Interviewer: What is the target?

Designer: A bacterial protein annotated as a hypervirulence associated TUDOR domain-containing protein, possibly just one domain of it.

Interviewer: And the site?

Designer: Mostly strands, with adjoining loops and a little helix. Every structure and outcome here is computed, with binding judged by a model's rating of the interface and never measured.

Interviewer: The target sequence is MNQYVEWNYGGGTAKGQIKESYKEKVTKTIKGNDVTRNASDDEPAYYIEQEDGDHVLKSESELKDA

The starting antibody Fv, numbered sequentially along each chain, is VH: QVQLVQSGAEVKKPGSSVKVSCKASGGTFKRYYISWVRQAPGQGLEWMGGINPLRGKINYAQKFQGRVTITADESTSTAYMELSSLRSEDTAVYYCARWAKDIDGEIFWGQGTLVTVSS VL: DIQMTQSPSSLSASVGDRVTITCRASQSDYTSVNWYQQKPGKAPKLLIYATSNLKSGVPSRFSGSGSGTDFTLTISSLQPEDFATYYCQQAFGATETFGQGTKVEIK

The two are predicted to dock like this:
């Protein structure tokens, strides 16, 4: 899982660059909201930065290869 | 304080059209995907379509293809859903919902618009 | 179109009971399922996002699990305020699909 990934938000798509990875439960505060992923070795979670500087937290299965 | 405010209730005759508006406040309008979902009395939720304002890409549920038109006006931060050739089974509450691209769980629903189709 | 089949369509349970609601997708390539609670006259409220993640402010008695085509919402100890209809949802590519709903009645 290297550089750029895409994900859906409703019927829309967004993309960003992976900055951190996790293999256990992780919570990040994003724009005042706690966002959690129940990560594991089989389902890692990624902290991703978009071009505008916004961040998301996504599990591997929610992402498409770039 | 994100809000979606929809236009008011309407009573329509069969064969006519209705256009429901959904005005968004808070956040950048182009960064949000807008979905339209309806619910007939006593029934479940039914997705009709949605729009990505940034690219103008529009997706419709197959059931409504040809009868529904979804548009957006960036200058007023307003999305529209127009349903044509109305029939009695189109009587429902119509919701708009806004999805954020950067925060899961950040989905905001409009208050709903009751459209009643009767002769 | 993608179908989401919920089971059961309704149930009655007592306060304190464990309640389980299932949702099955017609295709195995779904990546996430959301769960909503809806009370009469109100818009749906998100409970669980991306299959297993609890939305902030939602009581911890709610949990989600699943993979592939089979997904589950569990209420570990039913409370009086949990009387509502519950929906699963899949957003797949350019479309979205809701399950038909499960009405939970407190008895």
């Amino acid at each position: 899982m290297n550089q750029y990934v895409e994900w859906n938000y409703g019927g829309g798509t967004a993309k960003g660059q992976i900055k951190e990875s996790y293999k256990e439960k992780v919570t990040k505060t994003i724009k005042g909201n706690d966002v959690t992923r129940n990560a594991s070795d089989d389902e890692p979670a990624y902290y991703i930065e978009q071009e505008d500087g916004d961040h998301v937290l996504k599990s591997e299965s929610e992402l498409k290869d770039a | 304080q994100v809000q979606l405010v929809q236009s008011g209730a309407e009573v329509k005759k069969p064969g006519s059209s209705v256009k429901v508006s959904c005005k968004a406040s808070g956040g950048t309008f182009k960064r949000y995907y807008i979905s339209w979902v309806r619910q007939a009395p006593g029934q479940g939720l039914e997705w009709m379509g949605g729009i990505n304002p940034l690219r103008g890409k529009i997706n419709y549920a197959q059931k409504f293809q040809g009868r529904v038109t979804i548009t957006a006006d960036e200058s007023t931060s307003t999305a529209y859903m127009e349903l044509s050739s109305l029939r009695s089974e189109d009587t429902a509450v119509y919701y708009c919902a806004r999805w954020a691209k950067d925060i899961d769980g950040e989905i905001f629903w409009g208050q709903g618009t009751l459209v009643t189709v009767s002769s | 179109d993608i179908q989401m089949t919920q089971s059961p369509s309704s149930l009655s349970a007592s306060v304190g009971d464990r309640v389980t609601i299932t949702c099955r997708a017609s295709q195995s390539d779904y990546t996430s399922v959301n769960w909503y609670q809806q009370k009469p006259g109100k818009a749906p409220k998100l409970l669980i996002y991306a299959t297993s993640n609890l939305k902030s402010g939602v009581p911890s008695r709610f949990s989600g699990s699943g993979s592939g085509t089979d997904f589950t919402l569990t209420i570990s100890s039913l409370q009086p305020e949990d009387f509502a209809t519950y929906y699963c949802q899949q957003a797949f590519g350019a479309t979205e699909t809701f399950g038909q709903g499960t009405k939970v009645e407190i008895k």

What does VH Y33L do?

Designer: It underperforms the start in silico. Neither version docks convincingly, so contacts offer no explanation.

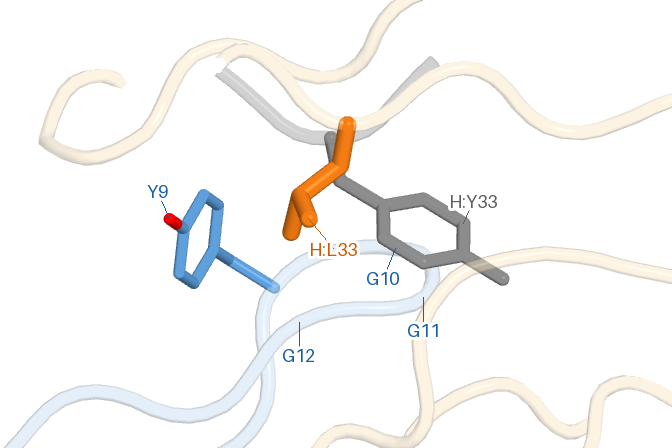
VH Y33L near target Y9 and G10 to G12, with the old side chain gray, the new one orange and target residues blue. The close-ups each come from a single predicted structure, whose polar contacts are dashed; the text goes by what most predictions agree on, which may be fewer bonds.

Interviewer: What about VH D104Y + VL S56R?

Designer: The pair is inferior by the score. These substitutions, in CDR-H3 and CDR-L2, leave the placement just as uncertain.

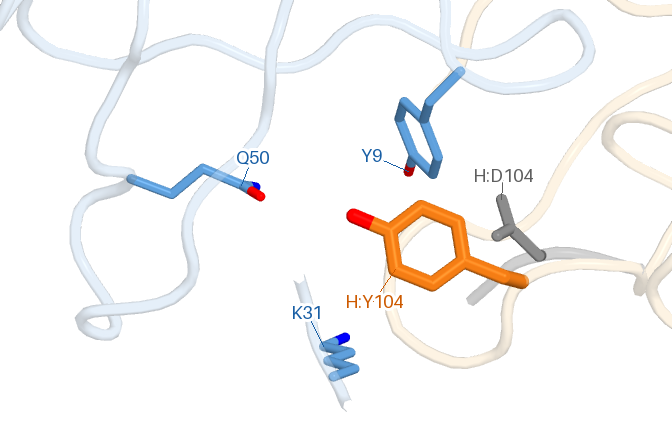
VH D104Y with target Y9, K31 and Q50, the old binder overlaid on the new pose.

Interviewer: And VH K101L + D104P?

Designer: This also underperforms. CDR-H3 gives up two charges, still without a reliable pose, and the start remains the incumbent.

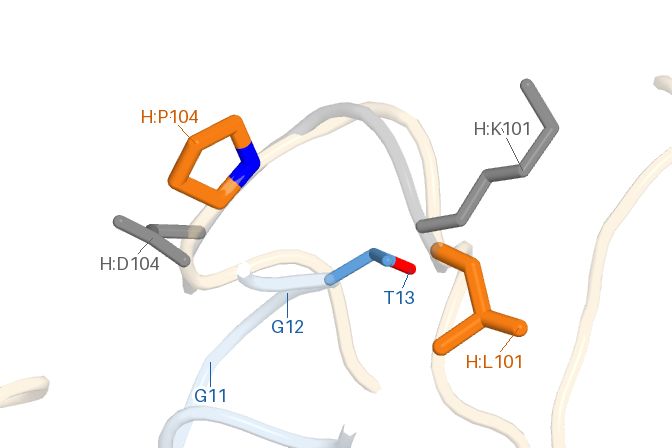
VH K101L + D104P with target G11, G12 and T13, the old binder overlaid on the new pose.

Interviewer: How does VH R31K + VL N53V fare?

Designer: It outperforms the start in silico and becomes the incumbent. A credible pose appears, with VH K31 in CDR-H1 grazing target Y9 and D54, and VL V53 in CDR-L2 resting against target R37. Valine may suit the hydrocarbon stretch of that arginine, but neither substitution is tested alone.

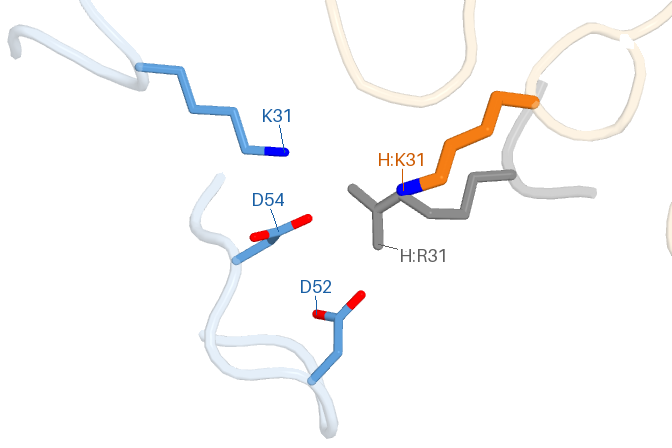
VH R31K with target K31, D52 and D54.

Interviewer: Next comes VH D104L + VL A91N.

Designer: That is far inferior by the score, and the pose becomes unreliable. VH D104 lies against target V35 and forms salt bridges with R37 and K58, which leucine cannot do. That loss is a plausible cause, though VL A91, lightly touching target N8 and G10, also grows larger and more polar.

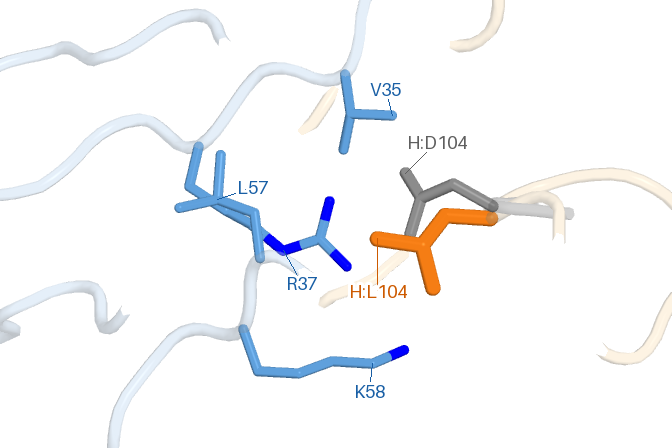
VH D104L with target V35, R37, L57 and K58, the variant overlaid on the earlier pose.

Interviewer: What happens with VL S52D + F92W?

Designer: It is superior by the score, and both carry forward. VL D52 keeps serine's hydrogen bonds to target N38 and adds packing there. In CDR-L3, phenylalanine packs against target E62, L63 and K64. Tryptophan gives up L63 but hydrogen-bonds to the S61 backbone, something phenylalanine's ring cannot do, and its own backbone bonds to K64. Either substitution could be responsible.

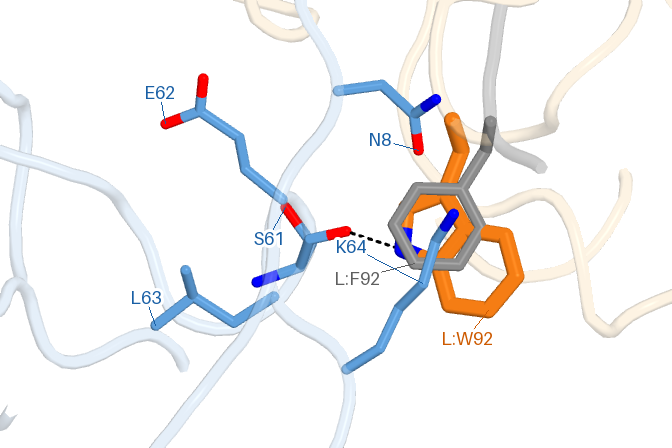
VL F92W with target N8 and S61 to K64.

Interviewer: And VH Y33D + VL A50P?

Designer: It underperforms badly in silico. VH Y33 covers target Y9 through G12, whereas aspartate reaches only G10. VL residue 50 moves from target E62 to R37 as the pose shifts, and VH W99 and K101 lose contacts despite gains on VL. Glycines leave backbone exposed, which probably suits a flat ring, but proline may share the blame.

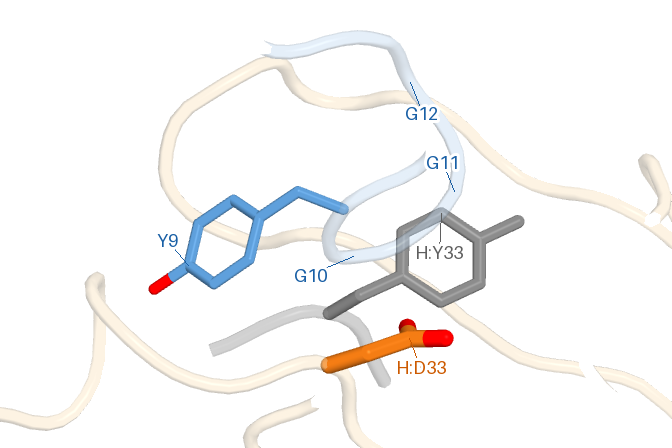
VH Y33D with target Y9 and G10 to G12.

Interviewer: What of VH K101Y + D102G?

Designer: By the score it is far inferior, with no dependable pose. In the incumbent, VH K101 packs against target Y9 and hydrogen-bonds to Q50, while VH D102 forms a salt bridge with target K31. Glycine removes that charge and may loosen the loop, although tyrosine's bulk could also matter.

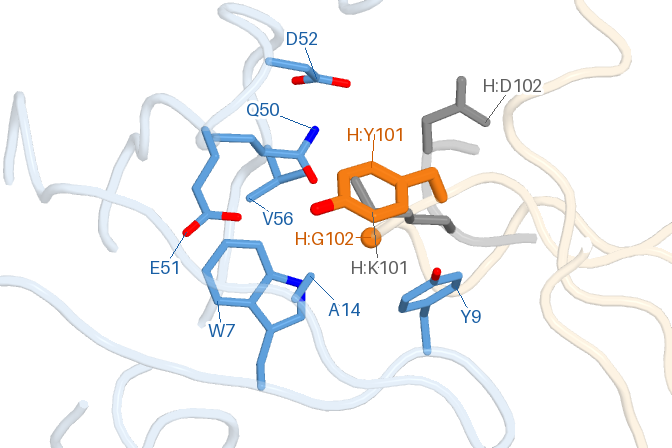
VH K101Y + D102G with target Y9, Q50, V56 and nearby residues.

Interviewer: How about VL T31K?

Designer: It outperforms the incumbent in silico and replaces it. In CDR-L1, threonine's hydrogen bond to the target S61 backbone gives way to lysine packing on S61. VL W92 also loses its S61 bond and E62 packing, so the contacts do not explain the gain.

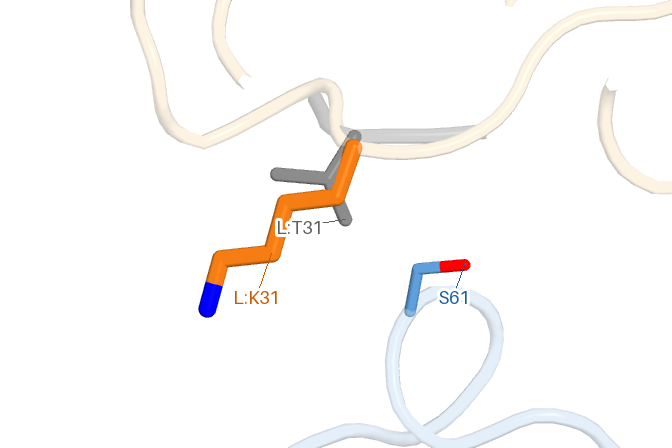
VL T31K with target S61.

Interviewer: Then VH K101M + D104P?

Designer: It underperforms by a wide margin. Methionine keeps lysine's contact with target Y9 but drops A14. Proline still touches target V35 but has no charge for R37 and K58. The pose shifts, taking VH Y33 and W99 off target Y9. Again, losing VH D104 accompanies a steep fall, though alongside another substitution.

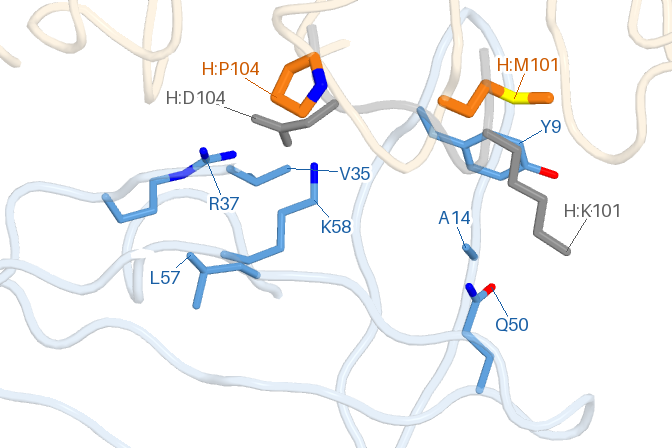
VH K101M + D104P with target Y9, A14, V35, R37 and K58.

Interviewer: And VH F29D + K101M?

Designer: This pair is superior by the score and is carried forward. VH F29 has no consistent target contact, while aspartate forms a salt bridge with target K31. Methionine, flexible like lysine but uncharged, lies against target Y9 and G10. The pose shifts, bringing VH K31 to target Q50 and VH I103 to target K31, while VH Y33 leaves Y9 and G12. Methionine is evidently tolerated, which casts suspicion on proline in the previous step, but its own contribution is unknown.

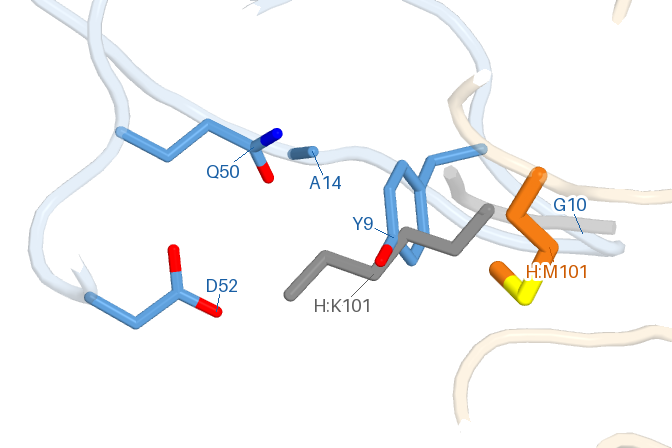
VH K101M with target Y9, G10, A14, Q50 and D52.

Interviewer: What does VH R55Y + D102L give?

Designer: A design that underperforms in silico. In CDR-H2, tyrosine keeps arginine's packing on target Y9 but loses its hydrogen bond to the T13 backbone. Leucine touches target K31 and D54, without aspartate's salt bridge to K31 or hydrogen bond to Q50.

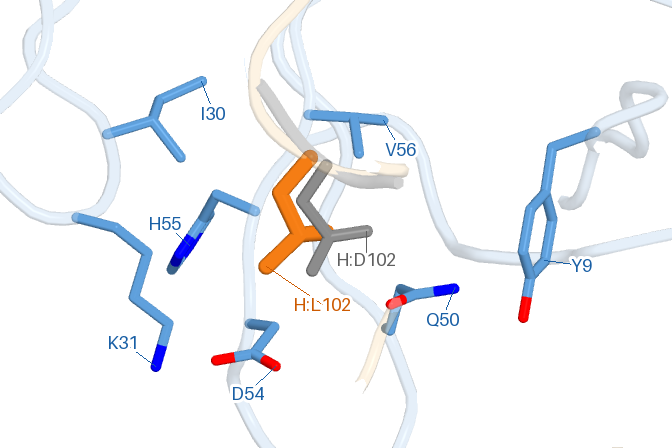
VH D102L with target K31, Q50, D54 and V56.

Interviewer: And VH D102L alone?

Designer: Also inferior by the score, so it is enough to cause a decline. As in the previous step, both VH residues 102 and 29 lose their salt bridges to target K31. Those interactions apparently outweigh any repulsion between VH D102 and nearby target D54.

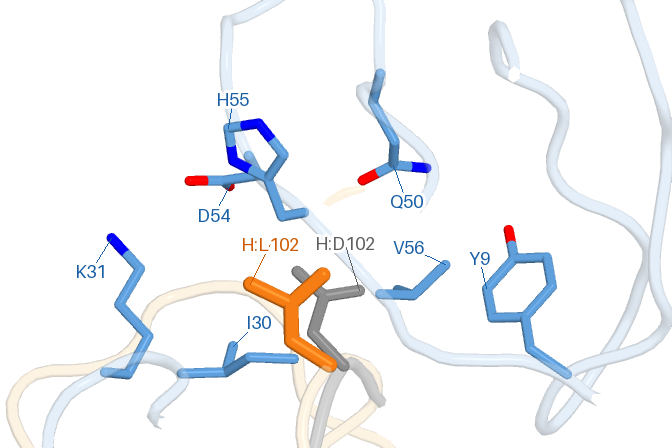
VH D102L alone, with target K31, Q50, D54 and V56.

Interviewer: What about VH N52A?

Designer: It is about level by the score, and the incumbent stays. This CDR-H2 asparagine only brushes target Y9 and G10, so alanine seems to have little to lose.

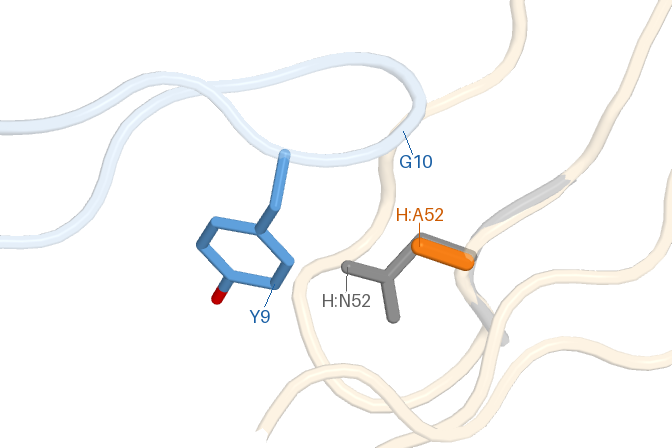
VH N52A with target Y9 and G10.

Interviewer: And VL Y49L?

Designer: It underperforms in silico. This framework tyrosine hydrogen-bonds to the target T36 backbone, whereas leucine has no hydroxyl and only skims R37. VH Y33 and N52 regain contacts, but VH D29, K31 and D102 lose some, suggesting that the tyrosine helps position the whole Fv.

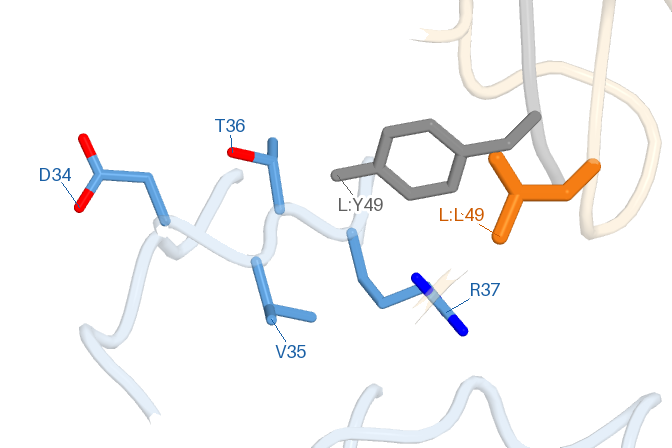
VL Y49L with target D34 to R37.

Interviewer: Which design comes out best overall?

Designer: The one carrying VH F29D + R31K + K101M and VL T31K + S52D + N53V + F92W. It far outperforms the start in silico, with a confidently predicted interface. Its sequence is VH: QVQLVQSGAEVKKPGSSVKVSCKASGGTDKKYYISWVRQAPGQGLEWMGGINPLRGKINYAQKFQGRVTITADESTSTAYMELSSLRSEDTAVYYCARWAMDIDGEIFWGQGTLVTVSS VL: DIQMTQSPSSLSASVGDRVTITCRASQSDYKSVNWYQQKPGKAPKLLIYATDVLKSGVPSRFSGSGSGTDFTLTISSLQPEDFATYYCQQAWGATETFGQGTKVEIK

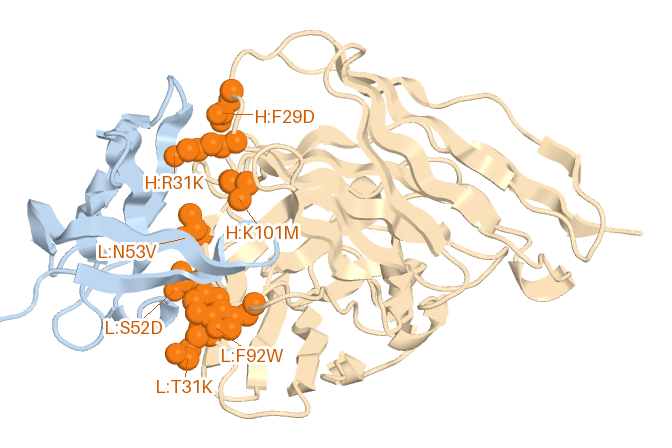
The final complex, with the target pale blue, the binder pale orange and side chains that differ from the start as orange spheres.

Interviewer: So what does this target want from a binder?

Designer: The predictions favor complementary charges: acids at VH 29 and 102 for target K31, an acid at VH 104 for R37 and K58, and lysine at VH 31 for D52 and D54. Around target Y9 and the glycine loop, the favored design has tyrosine at VH 33, arginine at VH 55 and methionine at VH 101.

On VL, it has Y49 bonding to the target T36 backbone, D52 bonding to N38, V53 against T36, K31 against S61, and W92 against N8 and E62. Several of these arrive in pairs, so their individual value is uncertain.

The predictions argue most directly against leucine at VH 102 or VL 49. With less certainty, they also discourage removing the VH 104 charge or the VH 33 ring.